Editing an antibody Fv against a bacterial DUF4258 protein

The target was a bacterial DUF4258 domain-containing protein, possibly just one domain of it. All structures and outcomes here came from computational prediction of the binding interface, not from measurement.

Target sequence: MKPSNRYEQIIERIFLSKYQEGMTELDFARQDIIDVAQELGIEAPKNVGDVIYSFRYRNILPDSIKSKAPEGYSWIIRSVGRSRYRFIIVPEQFVLNR

Starting design: VH: QVQLTESGPGLVAPSQSLSITCTVSGFSLTDYGVHWVRQPPGKGLEWLVVIKASGSTKYNSALKSRLSISKDNSKSQVFLKMNSLQTDDTAMYYCARLDSGLYWGQGTTLTVSS VL: DIELTQSPATLSVTPGDSVSLSCRASQSVIAFLHWYQQKSHESPRLLIKYASTLDSGIPSRFSGSGSGTDFTLSINSVETEDFGMYFCQQDKKTPYTFGGGTKLEIK

Co-folded model of the target and the binder:
Amino acid sequence: MKPSNRYEQIIERIFLSKYQEGMTELDFARQDIIDVAQELGIEAPKNVGDVIYSFRYRNILPDSIKSKAPEGYSWIIRSVGRSRYRFIIVPEQFVLNR
Amino acid sequence: QVQLTESGPGLVAPSQSLSITCTVSGFSLTDYGVHWVRQPPGKGLEWLVVIKASGSTKYNSALKSRLSISKDNSKSQVFLKMNSLQTDDTAMYYCARLDSGLYWGQGTTLTVSS
Amino acid sequence: DIELTQSPATLSVTPGDSVSLSCRASQSVIAFLHWYQQKSHESPRLLIKYASTLDSGIPSRFSGSGSGTDFTLSINSVETEDFGMYFCQQDKKTPYTFGGGTKLEIK
Repeated sequence: MKPSNRYEQIIERIFLSKYQEGMTELDFARQDIIDVAQELGIEAPKNVGDVIYSFRYRNILPDSIKSKAPEGYSWIIRSVGRSRYRFIIVPEQFVLNR
Repeated sequence: QVQLTESGPGLVAPSQSLSITCTVSGFSLTDYGVHWVRQPPGKGLEWLVVIKASGSTKYNSALKSRLSISKDNSKSQVFLKMNSLQTDDTAMYYCARLDSGLYWGQGTTLTVSS
Repeated sequence: DIELTQSPATLSVTPGDSVSLSCRASQSVIAFLHWYQQKSHESPRLLIKYASTLDSGIPSRFSGSGSGTDFTLSINSVETEDFGMYFCQQDKKTPYTFGGGTKLEIK
């Protein structure tokens, strides 16, 4: 199942705006999804959680994010508080729906 | 499939106004913004304006006083108007979705000549 | 405005050669730089998004690298269909801007 192109564009932009070479985690908030949608000029998701759900436990993150993981590792998204989220690298064997 | 198609007058006299239309299919104007970009013959690309999904707009400041953009979501159409045309406005005019997976129309030629 | 400077203006090569095209930004665009190919009388064709991610359907002989202000498009073993114009574009900040282009032509 493919996520919406809008959701891919939002998650790509958030990641690439915060990522620096060598990072193993980076934080973002629900508001970042709204802000990026406005920046890109696309429809903001009515339920922001749907964006997170689309990428949470499927190996379908955009190639621009996947390519930043070290060999043997993959990026995932997890919740770290109310309306707060984190990209984090994990060994590939812990990625759901591989 | 995503398509964008420009239509315009082709030839316009100096000092007149341009109106060109971008008709889109394969996506909704309520979901995505549409940009206008022009390219004079033999020259590079110049970004003009965007109308966002929300209807808000952002203009290239160099041309802002002469440009306006609007849309009709139900007709899947975006409208570009440019006033006070001069010969150096002669260009190919493209509408485009300028995000990941970028889509361009085929362009429409505008010639500004007496 | 973020100015993009492409070099060289022209590359004359024989099919089979490998080439690199440069794009430099006047201020950091992070990774928000894209590469296009444009043939005569055609619309731009996206090759590389976000500095290094190959667009779907683009041959693997194309690659991109760089971040910040210095970016490179590489073509490994140029084929006859690769001749044309190449532009970089930034979408870090409006107005979106394009480089002046590099013409790749047959020697």

Binder residues are marked HC (heavy chain) or LC (light chain) and numbered sequentially along each chain. Unmarked residues belong to the target.

In the starting design, the heavy chain met Arg6 and the target loop from Gly41 to Glu43. HC Asp31 formed a salt bridge with Arg6, while HC Tyr32 lay against Arg6 and Ile42. The backbones of HC Asp31, HC Gly33 and HC Ala53 hydrogen-bonded to the loop's backbone, and HC Lys52 to that of Gln38.

The light chain covered a helical face, with LC Phe32 and LC Tyr50 spread over Glu12, Arg13, Leu16 and Ser17. LC Asp91 paired with Arg13, LC Lys49 paired with Glu12, and LC Thr53 rested on Asp63 and Ser64. This design was the first parent sequence, meaning the best so far, from which each variant was made and against which it was judged.

The first variant carried HC Asp31→Glu and HC Ala53→Ser, and its complex with the target was likely no different in strength from the parent's. The longer acid kept the Arg6 salt bridge but no longer nestled against that residue, and it came near the like charge of Glu43. The serine added hydrogen bonds to the backbone of Gly41 and Glu43. Small gains and losses may have cancelled, and neither edit was kept.

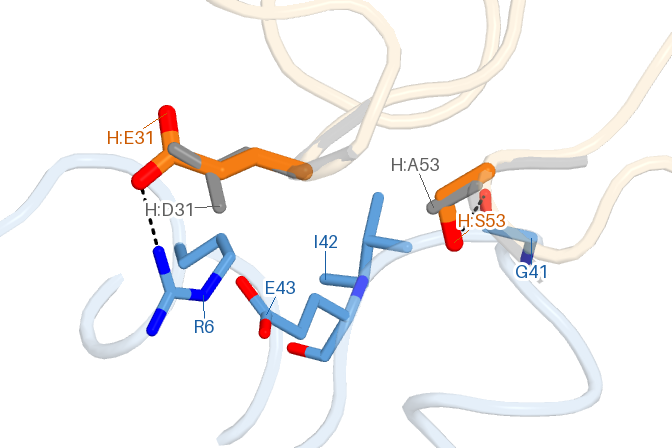
HC Asp31→Glu and HC Ala53→Ser beside Arg6, Gly41, Ile42 and Glu43, with old side chains gray, new ones orange and target residues blue. Dashes in these pictures mark polar contacts in a single prediction; the description keeps to bonds found in a majority of the models.

In the presence of HC Gly33→Ala and LC Ser52→Asp, predicted binding appeared enhanced. In CDR-L2, the serine had only grazed Lys68, whereas the aspartate formed a salt bridge with it. In CDR-H1, the alanine lay against Gly41 where the glycine had made a backbone hydrogen bond; a target glycine, lacking a side chain, leaves room for a methyl group. HC Arg97 also gained a hydrogen bond to Asn5, while HC Tyr32 left Ile42. Either edit could have supplied the gain, and both entered the parent sequence.

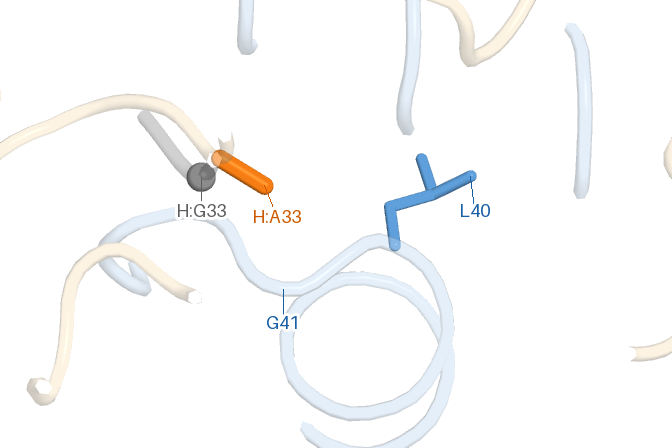
HC Gly33→Ala with target Leu40 and Gly41.

HC Lys52→Ser with LC Thr53→Tyr was expected to weaken binding. The serine in CDR-H2 still touched Gly41, and the tyrosine extended the threonine's contact with Asp63 and Ser64 to Ser67. LC Ile30 settled against Ser17, but LC Lys49 lost its salt bridge to Glu12. Covering more surface did not help here, and the parent sequence stood.

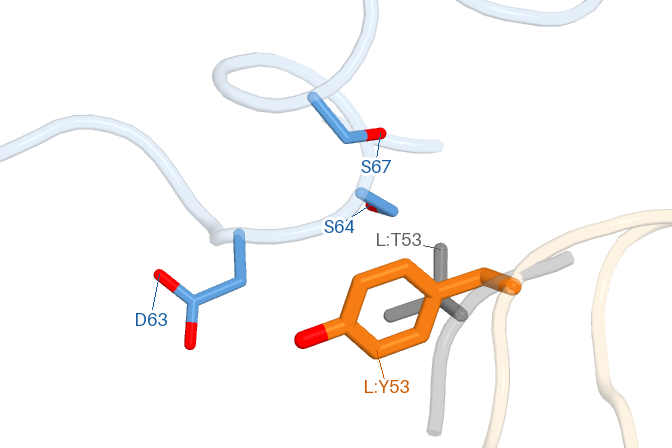
LC Thr53→Tyr with target Asp63, Ser64 and Ser67.

In the variant combining HC Asp31→Glu with HC Leu98→Asp, the modelled bond with the target was weaker than in the parent sequence. The binder shifted, and both new acids only brushed Gln9. The hold of HC Asp31 on Arg6 and Glu43 disappeared, as did the contacts of HC Tyr32 with Arg6 and HC Arg97 with Asn5. A new hydrogen bond from HC Ser100 to Glu12 did not make up for this. Because the glutamate had been tolerated earlier, suspicion fell on the charge placed in CDR-H3, although the old leucine had no consistent target contact. The edits were dropped.

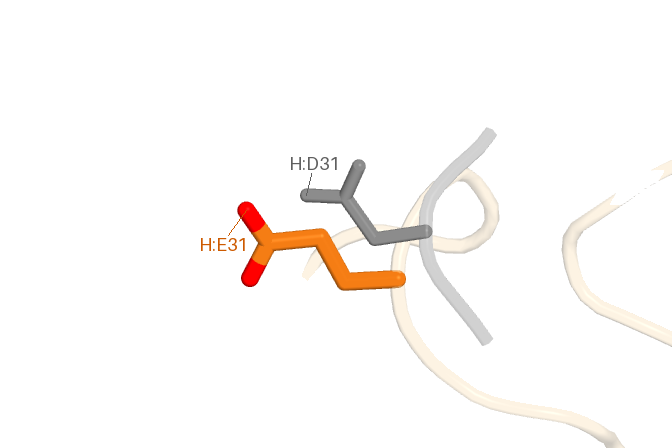
HC Asp31→Glu with the old binder overlaid on the new pose, and no target residue near enough to draw.

LC Phe32→Ala and LC Asp91→Tyr left the Fv a much weaker predicted binder, with no reliable placement on the target. The phenylalanine had covered Arg13, Leu16 and Ser17, and the aspartate had balanced the charge of Arg13. Removing both the ring and the charge plausibly dismantled the site around that arginine. Neither edit was retained.

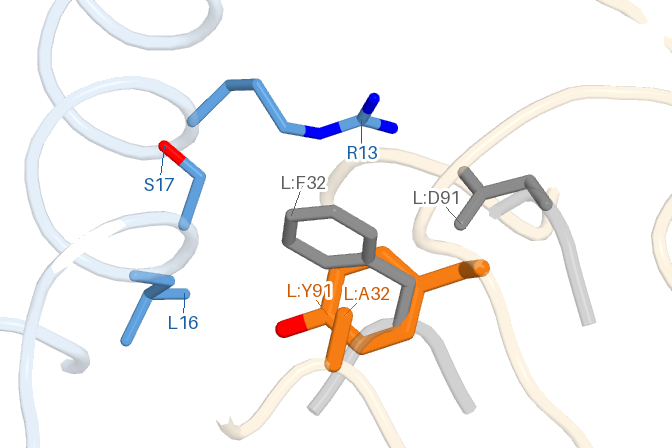
LC Asp91→Tyr and LC Phe32→Ala with target Arg13, Leu16 and Ser17.

With LC Thr53→Leu and LC Asp91→Tyr, the complex was likely far looser than with the parent sequence, and was set aside. Again the binding mode was too uncertain to read new contacts. Leucine offered no polar group to Asp63 and Ser64, but the edit shared with the preceding variant was the tyrosine. This suggested that a bulky neutral ring was a poor substitute for the acid facing Arg13.

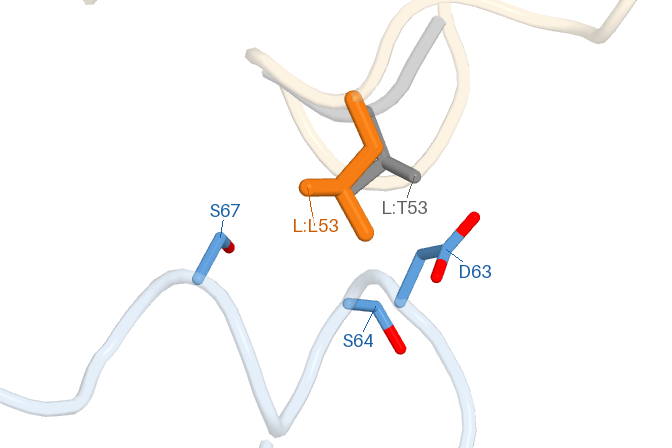
LC Thr53→Leu, overlaid on the earlier design's pose, with target Asp63, Ser64 and Ser67.

In the presence of HC Ala53→His and LC Tyr50→Val, modelled binding appeared essentially unaffected. The histidine kept the backbone hydrogen bond to Gly41 and spread along Gly41, Ile42 and Glu43. The valine still reached Glu12 and Leu16, although the LC Lys49 salt bridge was lost. A ring at LC position 50 therefore seemed dispensable, at least alongside this histidine. The parent sequence did not change.

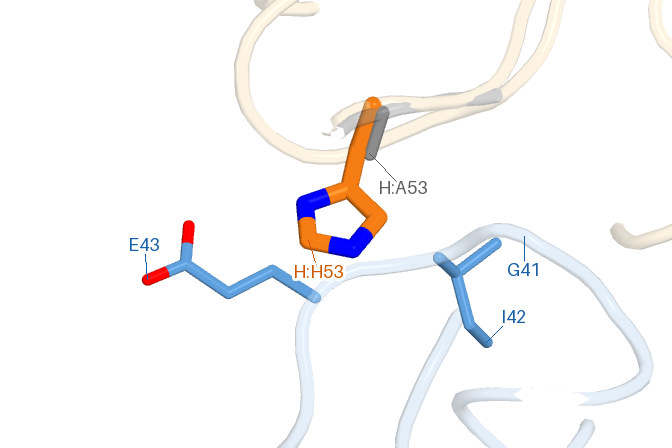
HC Ala53→His with target Gly41, Ile42 and Glu43.

HC Ala33→Val with LC Phe32→Lys was expected to weaken binding greatly. The valine, like the alanine, touched Gly41. The lysine found a salt bridge with Glu39, but it gave up the ring's contacts with Leu16 and Ser17 and put a positive charge beside Arg13. LC Thr53 also traded Asp63 for a hydrogen bond to Lys68. Repulsion and lost nonpolar contact offered a reasonable explanation, though crowding by the valine could not be excluded. Both edits were discarded.

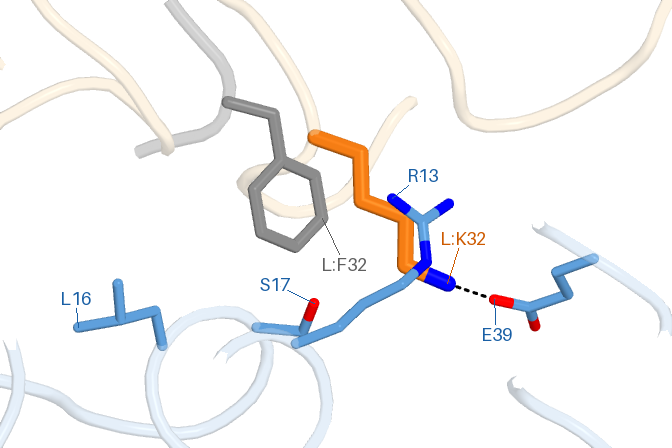
LC Phe32→Lys with target Arg13, Leu16, Ser17 and Glu39.

In the HC Asp99→Leu and LC Tyr50→Phe variant, the predicted bond was weaker than in the parent sequence. The leucine kept the aspartate's contact with Leu40 and added Gln9, while the phenylalanine kept Glu12 and Leu16 and added Ser64. The LC Lys49 salt bridge broke. Both edits removed hydrogen-bonding groups, which may have mattered on this partly polar surface, and neither went forward.

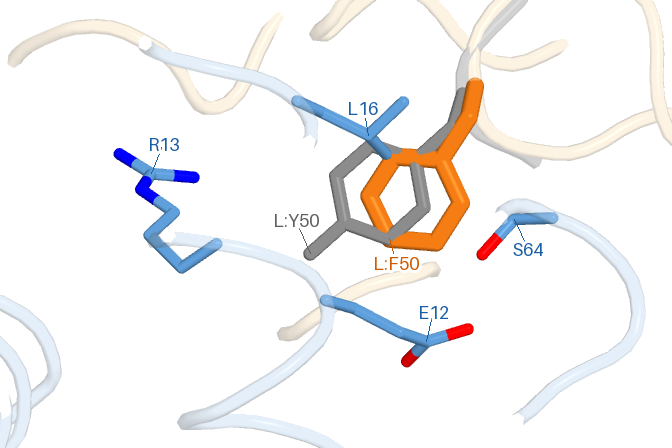
LC Tyr50→Phe with target Glu12, Arg13, Leu16 and Ser64.

HC Tyr32→Ser and LC Tyr50→Trp made the Fv a far weaker binder in the prediction, and no dependable complex emerged. The serine removed a tyrosine that had lain on Arg6 and hydrogen-bonded to its backbone. The tryptophan added bulk over Glu12 and Leu16. Either could have unsettled the interface, and the parent sequence was kept.

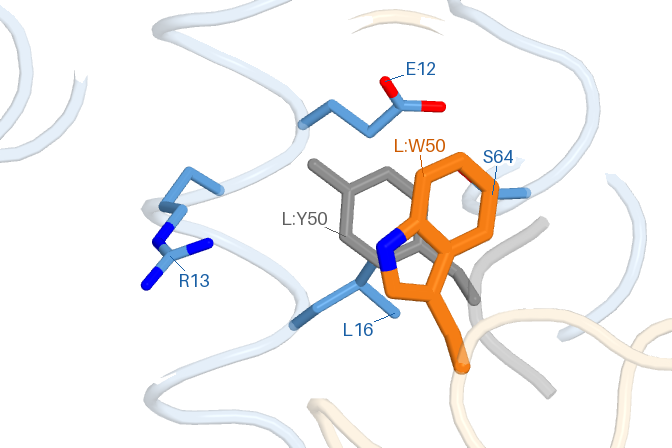
LC Tyr50→Trp with target Glu12, Arg13, Leu16 and Ser64.

The complex bearing HC Tyr32→Arg and LC Phe32→His was likely much looser than the parent's, and its arrangement could not be predicted with confidence. The arginine put a positive charge where a ring had met Arg6. The histidine offered a smaller, more polar ring to Arg13 and Leu16. Aromatic faces suit the flat guanidinium group and aliphatic stem of arginine, so both arginine contacts may have suffered at once. The edits were abandoned.

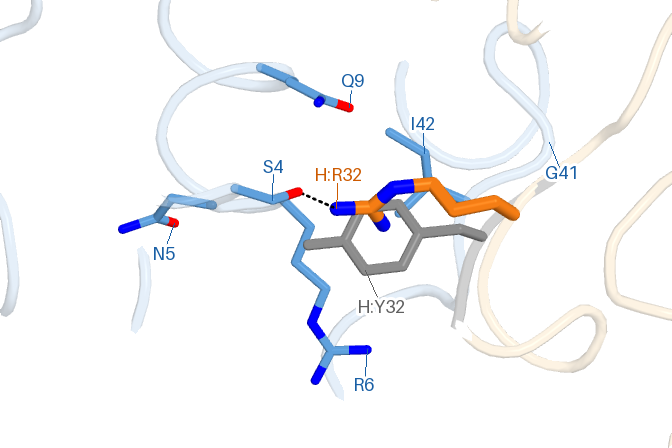
HC Tyr32→Arg with target Ser4, Asn5, Arg6, Gln9, Gly41 and Ile42.

In the presence of HC Arg97→Val and LC Tyr50→Met, computed binding appeared sharply diminished. The valine lost the arginine's hydrogen bond to Asn5 and found no lasting replacement, while the methionine kept Glu12 and Leu16. HC Asp31 came near the like charge of Glu43, and the LC Lys49 salt bridge was lost. These modest contact changes did not account for so large a drop. The parent sequence remained.

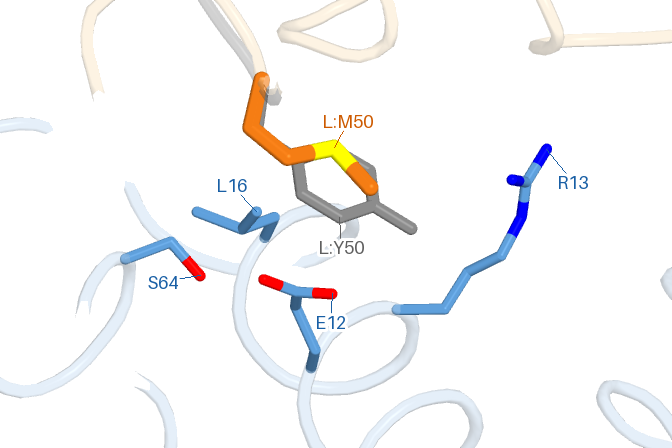
LC Tyr50→Met with target Glu12, Arg13, Leu16 and Ser64.

LC Lys49→Arg with LC Tyr50→His was expected to leave binding about as it was. The framework arginine only skimmed Glu12, without the lysine's salt bridge, and the histidine preserved contact with Glu12 and Leu16. HC Ser100 gained contact with Gln9, while HC Asp31 sat less closely on Arg6 and HC Arg97 let go of Asn5. The bonds to Glu12 and Asn5 thus looked expendable. Neither edit was adopted.

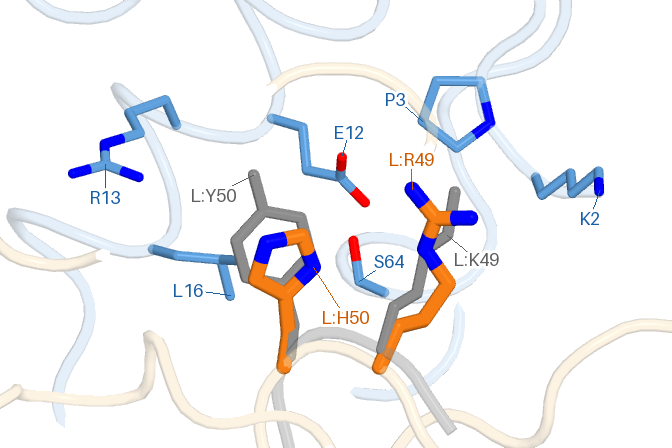
LC Tyr50→His and LC Lys49→Arg with target Lys2, Pro3, Glu12, Arg13, Leu16 and Ser64.

In the HC Arg97→Tyr and LC Ile30→Arg variant, the predicted bond was stronger than in the parent sequence. The tyrosine exchanged the Asn5 hydrogen bond for contact with Pro3, and HC Val2 and HC Tyr32 closed around the same proline. HC Tyr32 now hydrogen-bonded to the backbone of Ser4 instead of Arg6. The gain came despite loss of the LC Lys49 salt bridge and the approach of HC Asp31 to the charge of Glu43.

Aromatic rings stack well on proline, and the new CDR-L1 arginine, like the isoleucine before it, was only at the fringe of Ser17. The tyrosine was therefore the likelier contributor, although it was not tested alone. Both edits joined the parent sequence.

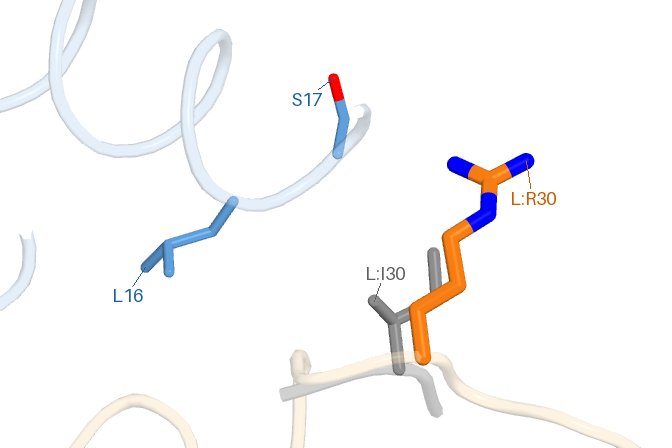
LC Ile30→Arg with target Leu16 and Ser17.

HC Tyr32→Phe and LC Asp91→Ser left the Fv a weaker predicted binder. Without its hydroxyl, the ring lost the Ser4 hydrogen bond and moved off Pro3 to lie on Asn5, Arg6 and Ile42. HC Val2 and HC Tyr97 also left Pro3, and HC Asp31 lost its Arg6 salt bridge. The serine still hydrogen-bonded to Arg13 but could not pair with its charge. Both halves of the interface gave something up, and the edits were not kept.

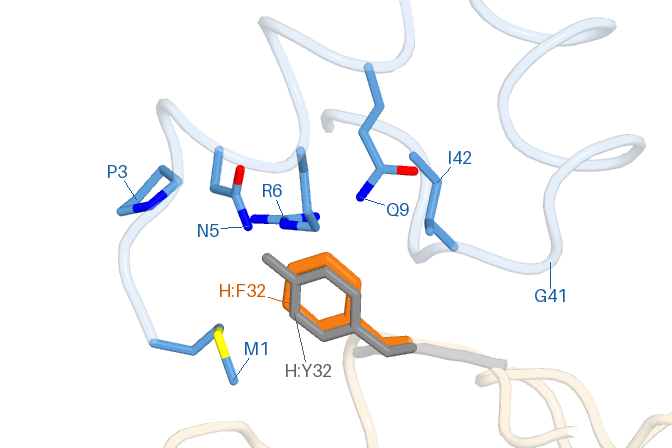
HC Tyr32→Phe with target Met1, Pro3, Asn5, Arg6, Gln9, Gly41 and Ile42.

The best design overall carried HC Gly33→Ala, HC Arg97→Tyr, LC Ile30→Arg and LC Ser52→Asp. It was predicted to bind far better than the starting design, with a confidently modelled interface.

Final design: VH: QVQLTESGPGLVAPSQSLSITCTVSGFSLTDYAVHWVRQPPGKGLEWLVVIKASGSTKYNSALKSRLSISKDNSKSQVFLKMNSLQTDDTAMYYCAYLDSGLYWGQGTTLTVSS VL: DIELTQSPATLSVTPGDSVSLSCRASQSVRAFLHWYQQKSHESPRLLIKYADTLDSGIPSRFSGSGSGTDFTLSINSVETEDFGMYFCQQDKKTPYTFGGGTKLEIK

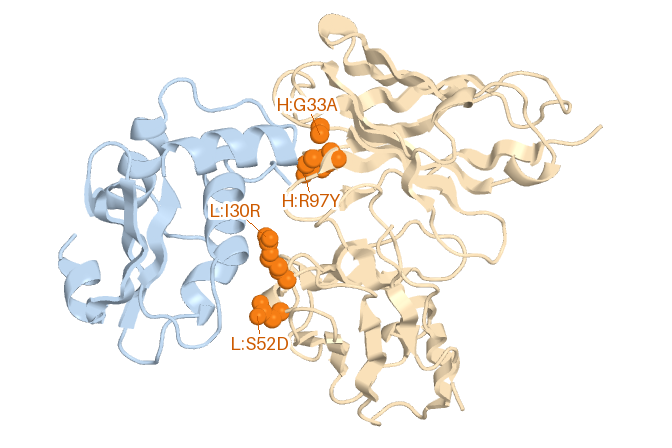
The whole final complex, with the target pale blue, the binder pale orange and side chains that differ from the start as orange spheres.

Because every edit was made in a pair, the preferences of single positions remained inferences. The predictions favored a ring and an acid at each of two target arginines: HC Tyr32 and HC Asp31 at Arg6, and LC Phe32 and LC Asp91 at Arg13. Every variant that replaced HC Tyr32, LC Phe32 or LC Asp91 fared worse. They also favored a nonpolar and aromatic cradle for Pro3, made of HC Val2, HC Tyr32 and HC Tyr97, and an acid at LC position 52 facing Lys68.

Along the Gly41 loop, the favored design used backbone hydrogen bonds and a small alanine at HC position 33, while HC position 53 tolerated serine or histidine. HC Leu98 lay on Leu40, and the polar HC Asp99 and HC Ser100 hydrogen-bonded to Ser4, Gln9 and Glu12 between them. LC Tyr50 covered Glu12 and Leu16 and hydrogen-bonded to Arg13, though valine and histidine appeared acceptable there. The predictions argued against positive charge beside either arginine, an acid at HC position 98, larger side chains at LC position 53, and trading polar groups for extra nonpolar contact.